# A nanobody against a Cellulosimicrobium Hpt domain

The starting design is a 112-residue nanobody (VHH) that sits against a mostly helical face of an Hpt domain-containing protein from Cellulosimicrobium. All structures and binding effects here are computed, and none has been tested by experiment.

Target: MKDDLRRAWTALADDLDGDAQAVRRFFVAYRDLLVPRIEAAAAALARGDEGEARRMLLTVRSTSLMVGAEEVAAAVTRVLDRSGVRRVADERRALDELRAVARTVLEEVTWLLSDPPTTLGQPIGSKR

Starting nanobody: EVQLVESGGGLVQAGGSLRLSCVASGIKHRFFMQAWYRQPPGNERDWVATINFKETFTADSVKGRFTVSRDNAKNTLYLQMNSLEPEDTATYYCWDDLLKIWGQGTLVTVSS

Residues are numbered sequentially along each chain, not by an antibody scheme. In the binder's CDR1, Phe32 lies against target Ala22 and Phe26, and Met33 against target Thr59 and Thr63. In CDR2, Asn52 hydrogen-bonds to target Ser62, flanked by Phe53 and Phe57. In CDR3, Asp97 forms a salt bridge with target Arg37. Framework residues Tyr37 and Trp47 rest on target Arg55, and Asp60 pairs with target Arg54.

Each mutant is built on, and compared with, the best design so far, called the reference. Swaps always name binder residues.

## CDR3 and CDR1

The binder with p.Asp97Leu + p.Lys100Met is predicted to underperform the reference. Leucine cannot keep Asp97's salt bridge to target Arg37, and methionine removes the charge from Lys100, which lay against target Leu33. The mutant has no reliable pose, so its contacts are unknown and neither swap can be singled out.

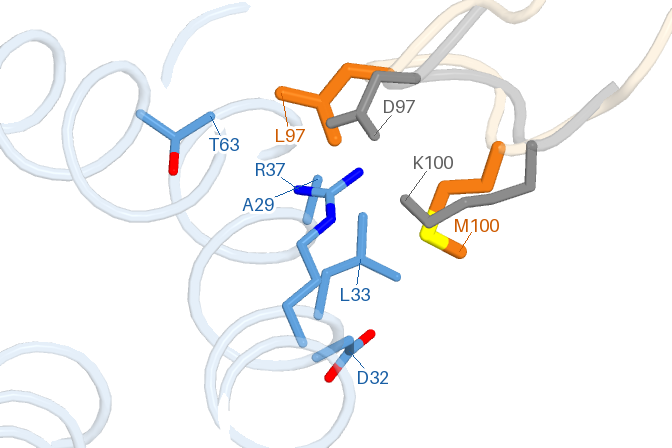
The p.Asp97Leu + p.Lys100Met swaps near target Leu33 and Arg37, with old side chains gray, new ones orange and target residues blue. Throughout, dashed lines are the polar contacts of just the one model drawn; only those that persist from model to model count as bonds in the text.

In the model, p.Arg30Met + p.Asp97Trp pushes binding downward. Binder Arg30 only grazed target Leu16 and Asp19, whereas tryptophan puts a bulky neutral ring in place of target Arg37's partner. The missing charge is a plausible cause, though no dependable pose confirms it.

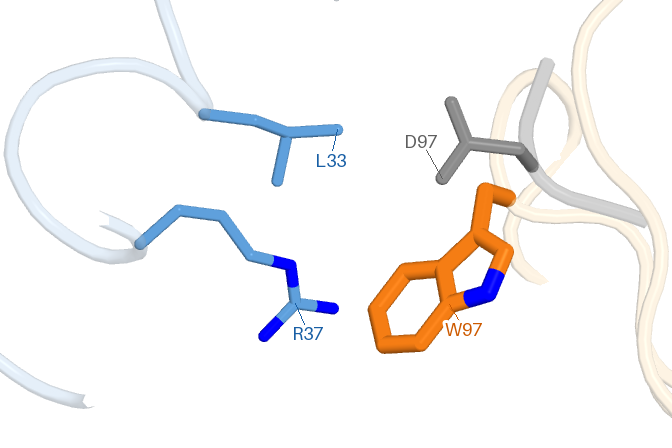
The p.Asp97Trp swap beside target Leu33 and Arg37.

The p.Arg30Pro + p.Phe32Leu + p.Asn52Lys mutant is expected to bind the target more weakly. Proline restricts the CDR1 backbone, leucine offers target Phe26 less surface, and lysine is longer than the asparagine that bonded to target Ser62. With the placement uncertain, any of these could matter.

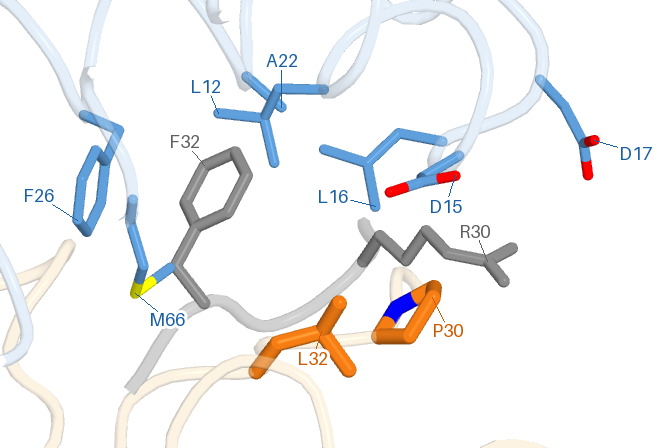
The p.Arg30Pro and p.Phe32Leu swaps laid onto the reference pose near target Leu16, Ala22 and Phe26.

Carrying p.Phe32Ser, the binder is predicted to attach less firmly. Its docking is unresolved, but this swap stands alone: a small polar side chain probably cannot cover target Ala22 and Phe26 as the ring did.

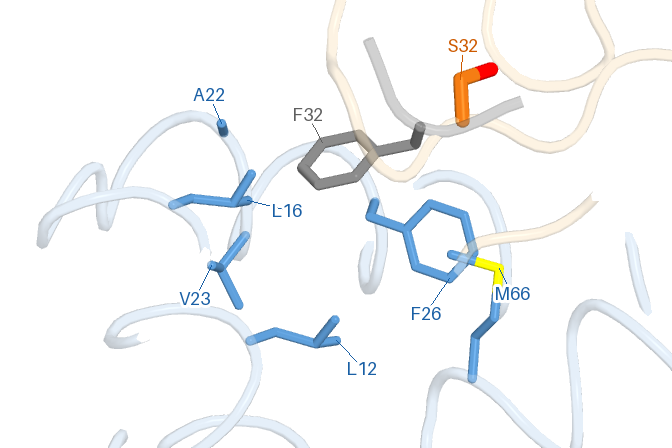
The p.Phe32Ser swap among target Leu16, Ala22, Phe26 and Met66.

## The surfaces around target Ser62 and Phe26

With p.Asn52Arg in place, modelled binding is worse than the reference's. Asparagine fitted against target Ser62 and Met66. Arginine, long and charged, may be too large for that space, although the mutant yields no trustworthy structure to check.

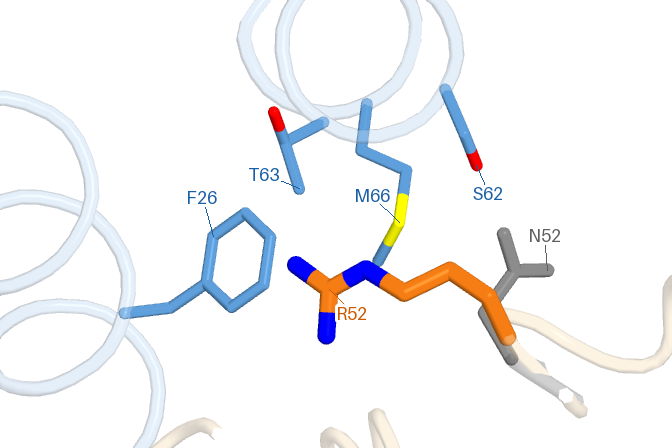
The p.Asn52Arg swap laid onto the reference pose near target Ser62, Thr63 and Met66.

The binder with p.Arg30Pro + p.Asp97Tyr + p.Leu98Ile is predicted to fall short of the reference. It gives up the acid facing target Arg37, reshapes the side chain resting on target Arg25 and stiffens CDR1. No clear pose emerges. A neutral residue 97 again accompanies a loss, but again alongside other swaps.

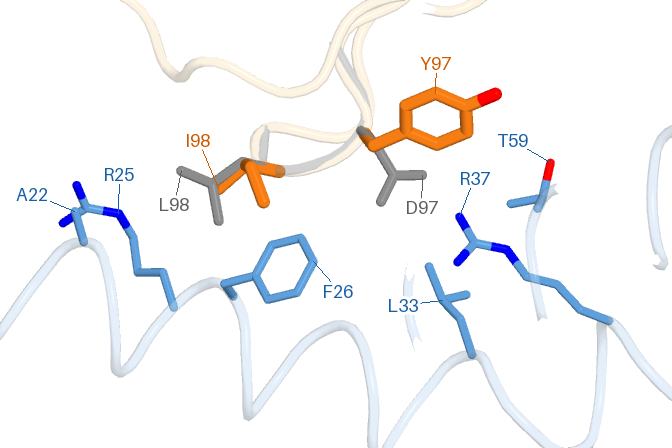
The p.Asp97Tyr and p.Leu98Ile swaps laid onto the reference pose near target Arg25, Leu33 and Arg37.

The pair p.Met33Gln + p.Phe57Ser lowers computed binding. Met33 covered target Thr59 and Thr63, and Phe57 covered target Leu58 and Ser62. Both become polar, which plausibly strips packing from this helix, though the new contacts cannot be read.

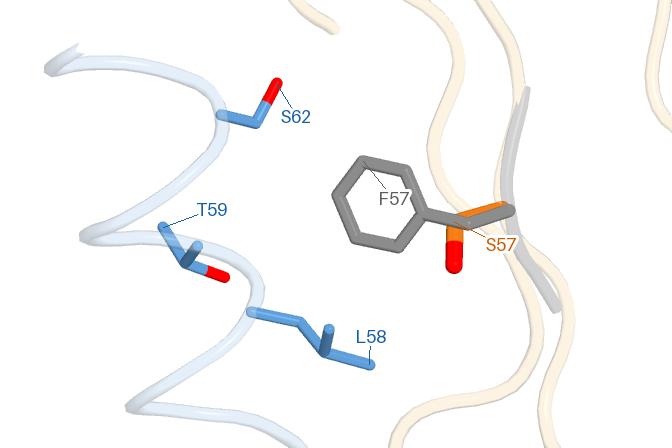
The p.Phe57Ser swap laid onto the reference pose near target Leu58, Thr59 and Ser62.

The p.Phe32Asn mutant is a weaker binder by prediction. Like the serine mutant, it finds no settled position on the target. Both results suggest that the patch at target Ala22 and Phe26 needs a hydrophobic partner.

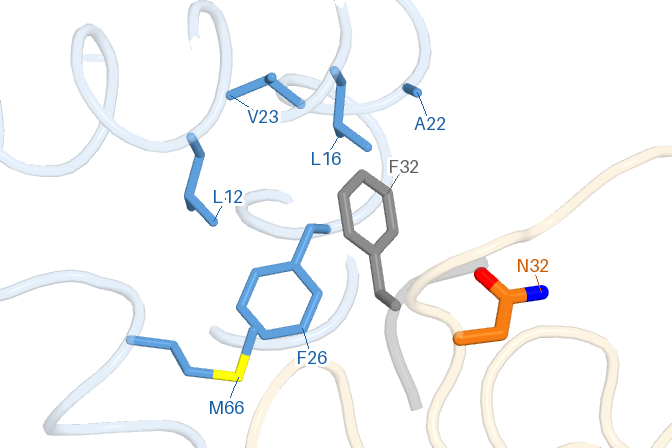
The p.Phe32Asn swap facing target Leu16, Ala22 and Phe26.

Carrying p.Phe31Glu + p.Phe32Leu + p.Asp97Glu, the binder is expected to attach about as firmly as the reference. Glu31 makes no lasting contact, but Phe31 only brushed target Leu16. Leu32 packs against target Leu16 and Phe26, and Glu97 keeps the salt bridge to target Arg37. Preserving hydrophobicity and charge seems sufficient here, and the earlier loss involving Leu32 may owe more to its companion swaps. The starting design remains the reference.

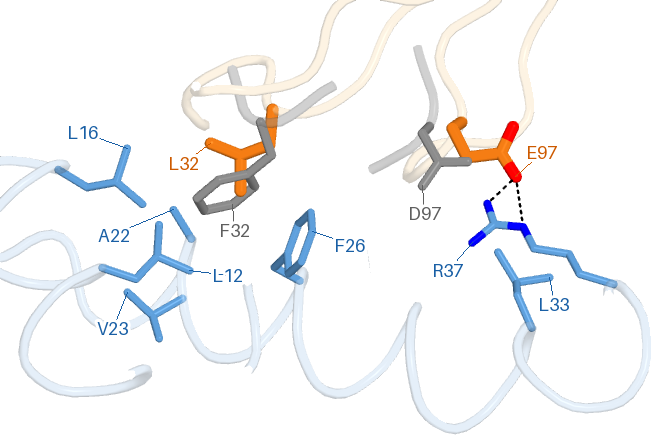
The p.Phe32Leu and p.Asp97Glu swaps with target Leu16, Phe26 and Arg37.

## CDR2 and its neighbours

With p.Glu55Asn in place, the target is predicted to be engaged less well. Binder Glu55 had only marginal contact with target Ser62, and the mutant cannot be placed with confidence, so the contacts do not explain this result.

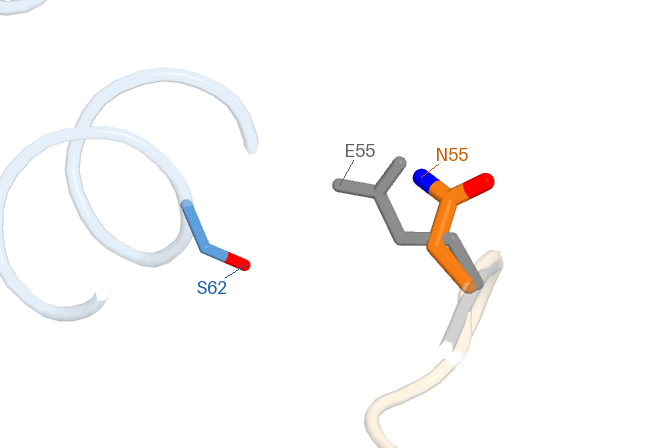
The p.Glu55Asn swap laid onto the reference pose near target Ser62.

The binder with p.His29Tyr + p.Thr58Tyr outbinds the reference in the model. Neither old residue held a steady contact, and Tyr29 still has none. Tyr58 just reaches target Arg54, while binder Lys63 now lies near that same arginine, a pairing of like charges. These contacts hardly account for the gain. Both swaps carry forward into a new reference.

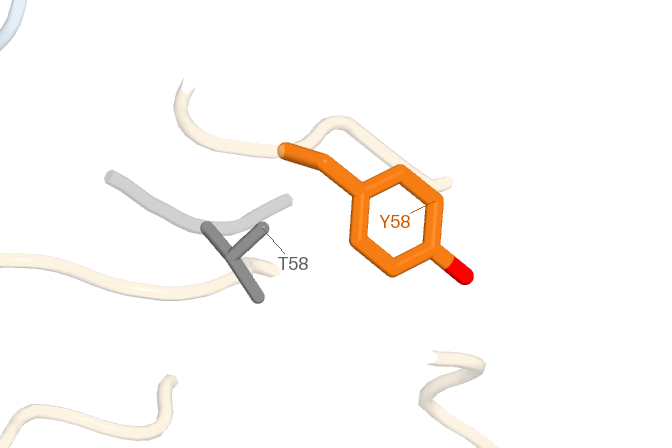
The p.Thr58Tyr swap, with no target residue close enough to be drawn.

Next, p.Asn52Gly pushes predicted binding upward. Glycine gives up the side-chain hydrogen bond to target Ser62, but the backbone of binder Phe53 now bonds to that serine. Phe53 also gains packing on target Leu65, and binder Met33 on Ser62. Some contacts go, including the salt bridge between binder Asp60 and target Arg54. Removing the side chain probably lets the loop settle against the helix, which fits the poorer results with arginine and lysine. This mutant becomes the reference.

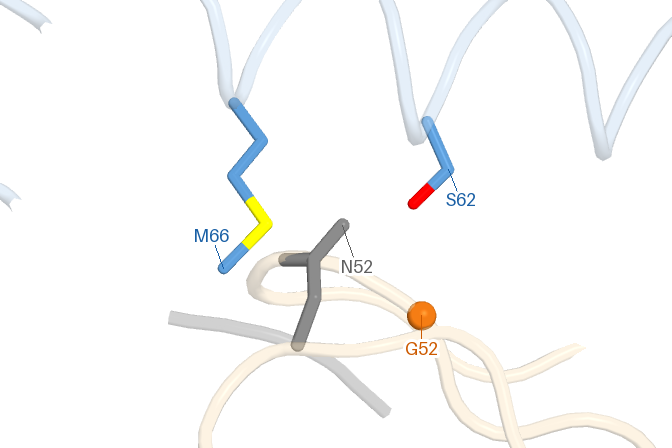
The p.Asn52Gly swap beside target Ser62 and Met66.

The p.Phe53Tyr + p.Lys100Gln mutant is computed to bind much as the reference does. Tyr53 keeps the backbone bond to target Ser62 and the packing on Met66, but loses Leu65. Gln100 rests on target Leu33 and removes a positive charge that sat near target Arg37. These changes may offset each other or simply matter little, and neither is kept.

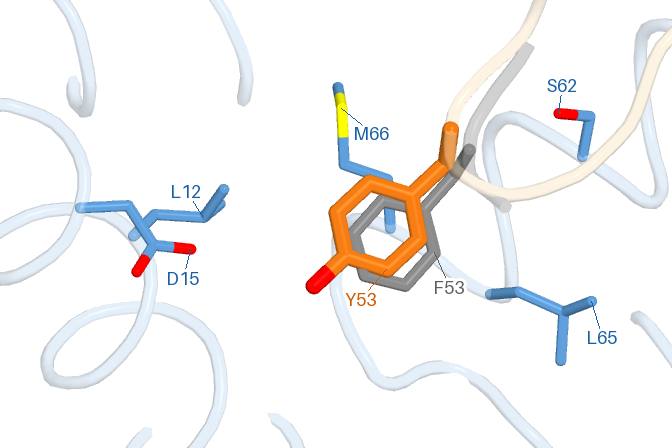
The p.Phe53Tyr swap near target Ser62, Leu65 and Met66.

Carrying p.Phe31Ile + p.Met33Leu + p.Gly52Ser, the binder is predicted to attach more firmly. Ile31 drops the contacts that Phe31 makes in the reference with target Asp15 and Leu16. Binder Leu33 keeps target Thr59 but no longer covers Ser62 and Thr63. Ser52 hydrogen-bonds to target Ser62 as Phe53's backbone bond disappears, and binder Lys54 now packs on target Leu65, which Phe53 leaves, and on Met66. Serine may supply a bond while staying small, but no swap can be credited alone. All three enter the reference.

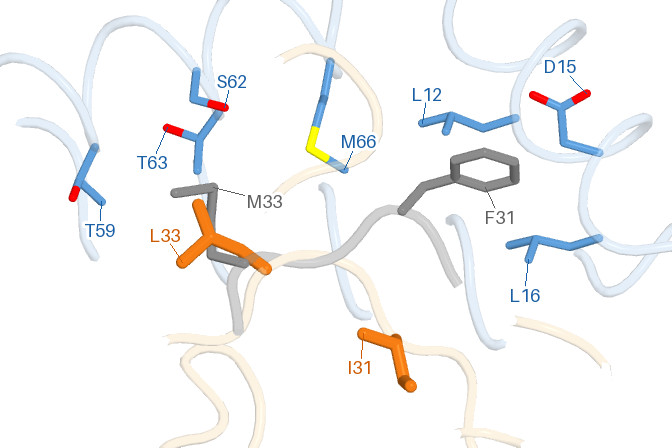
The p.Phe31Ile and p.Met33Leu swaps near target Leu16, Thr59 and Thr63.

With p.Leu33Arg + p.Lys54Tyr + p.Glu55Tyr in place, modelled binding is far worse. Arginine brings a long, charged side chain to the spot against target Thr59. One tyrosine replaces the flexible lysine lying on target Leu65 and Met66, and the other removes the salt bridge that Glu55 now makes with target Arg61. Crowding is possible, but there is no credible pose to show it.

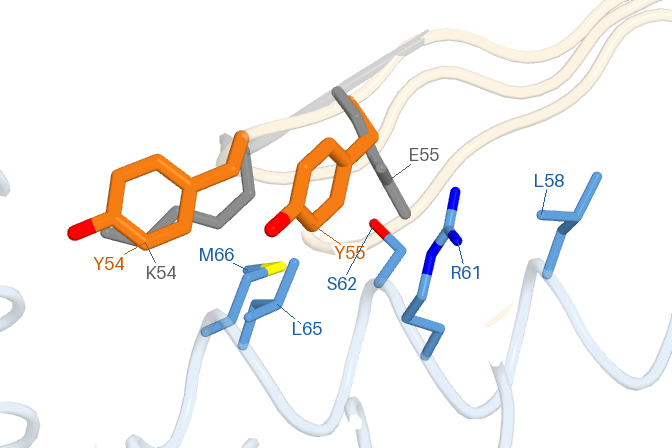
The p.Lys54Tyr and p.Glu55Tyr swaps laid onto the reference pose near target Arg61, Leu65 and Met66.

The binder with p.Glu55Tyr alone is predicted to roughly match the reference. The ring trades the salt bridge to target Arg61 for packing on Leu65 and Met66, and stays against Ser62. Nearby, binder Phe57 gains target Thr59, while binder Phe32, Lys54 and Leu98 lose some packing. The exchange appears even, and the swap is not kept. The preceding large loss therefore probably involves binder Arg33, Tyr54 or the combination.

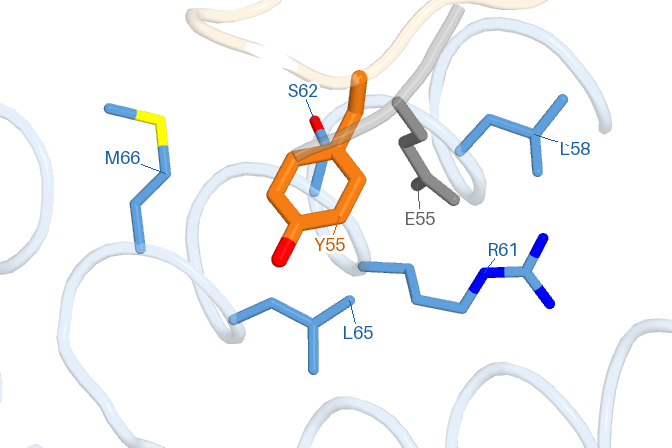
The p.Glu55Tyr swap beside target Arg61, Ser62, Leu65 and Met66.

## The complete interface

The best design overall carries p.His29Tyr + p.Phe31Ile + p.Met33Leu + p.Asn52Ser + p.Thr58Tyr. It is predicted to bind far better than the start, with moderate confidence in the modelled interface.

Final nanobody: EVQLVESGGGLVQAGGSLRLSCVASGIKYRIFLQAWYRQPPGNERDWVATISFKETFYADSVKGRFTVSRDNAKNTLYLQMNSLEPEDTATYYCWDDLLKIWGQGTLVTVSS

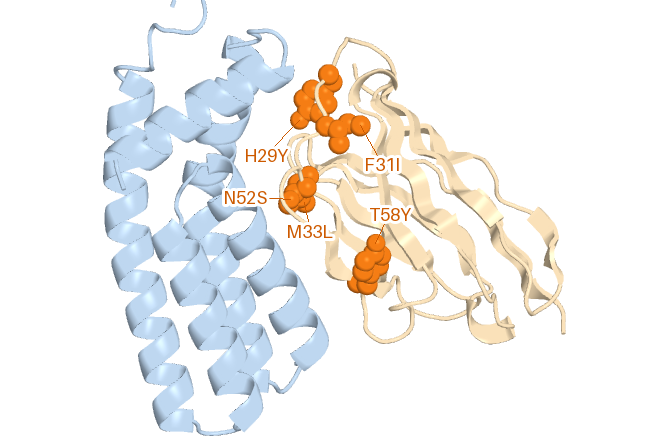
The whole final complex, with the target pale blue, the binder pale orange and side chains that differ from the start as orange spheres.

The predictions favor a sizeable hydrophobic residue at binder position 32, covering target Leu16, Ala22, Phe26 and Met66. Phenylalanine serves, and leucine can be tolerated. Opposite target Ser62, position 52 does best small, as glycine or serine. Position 97 appears to need an acid for target Arg37, although that charge was never removed in isolation.

Around these, the favored design keeps nonpolar packing from binder positions 33, 53 and 57 on target Thr59, Met66 and Leu58 respectively, and from framework Tyr37 and Trp47 on target Arg55. Binder position 55 accepts either glutamate, pairing with target Arg61, or tyrosine, packing nearby.

The predictions argue against small polar residues at binder position 32, long basic ones at 52 and asparagine at 55. Less certainly, since these came only in combinations, they disfavor neutral residues at 97 and polar or charged ones at 33 and 57.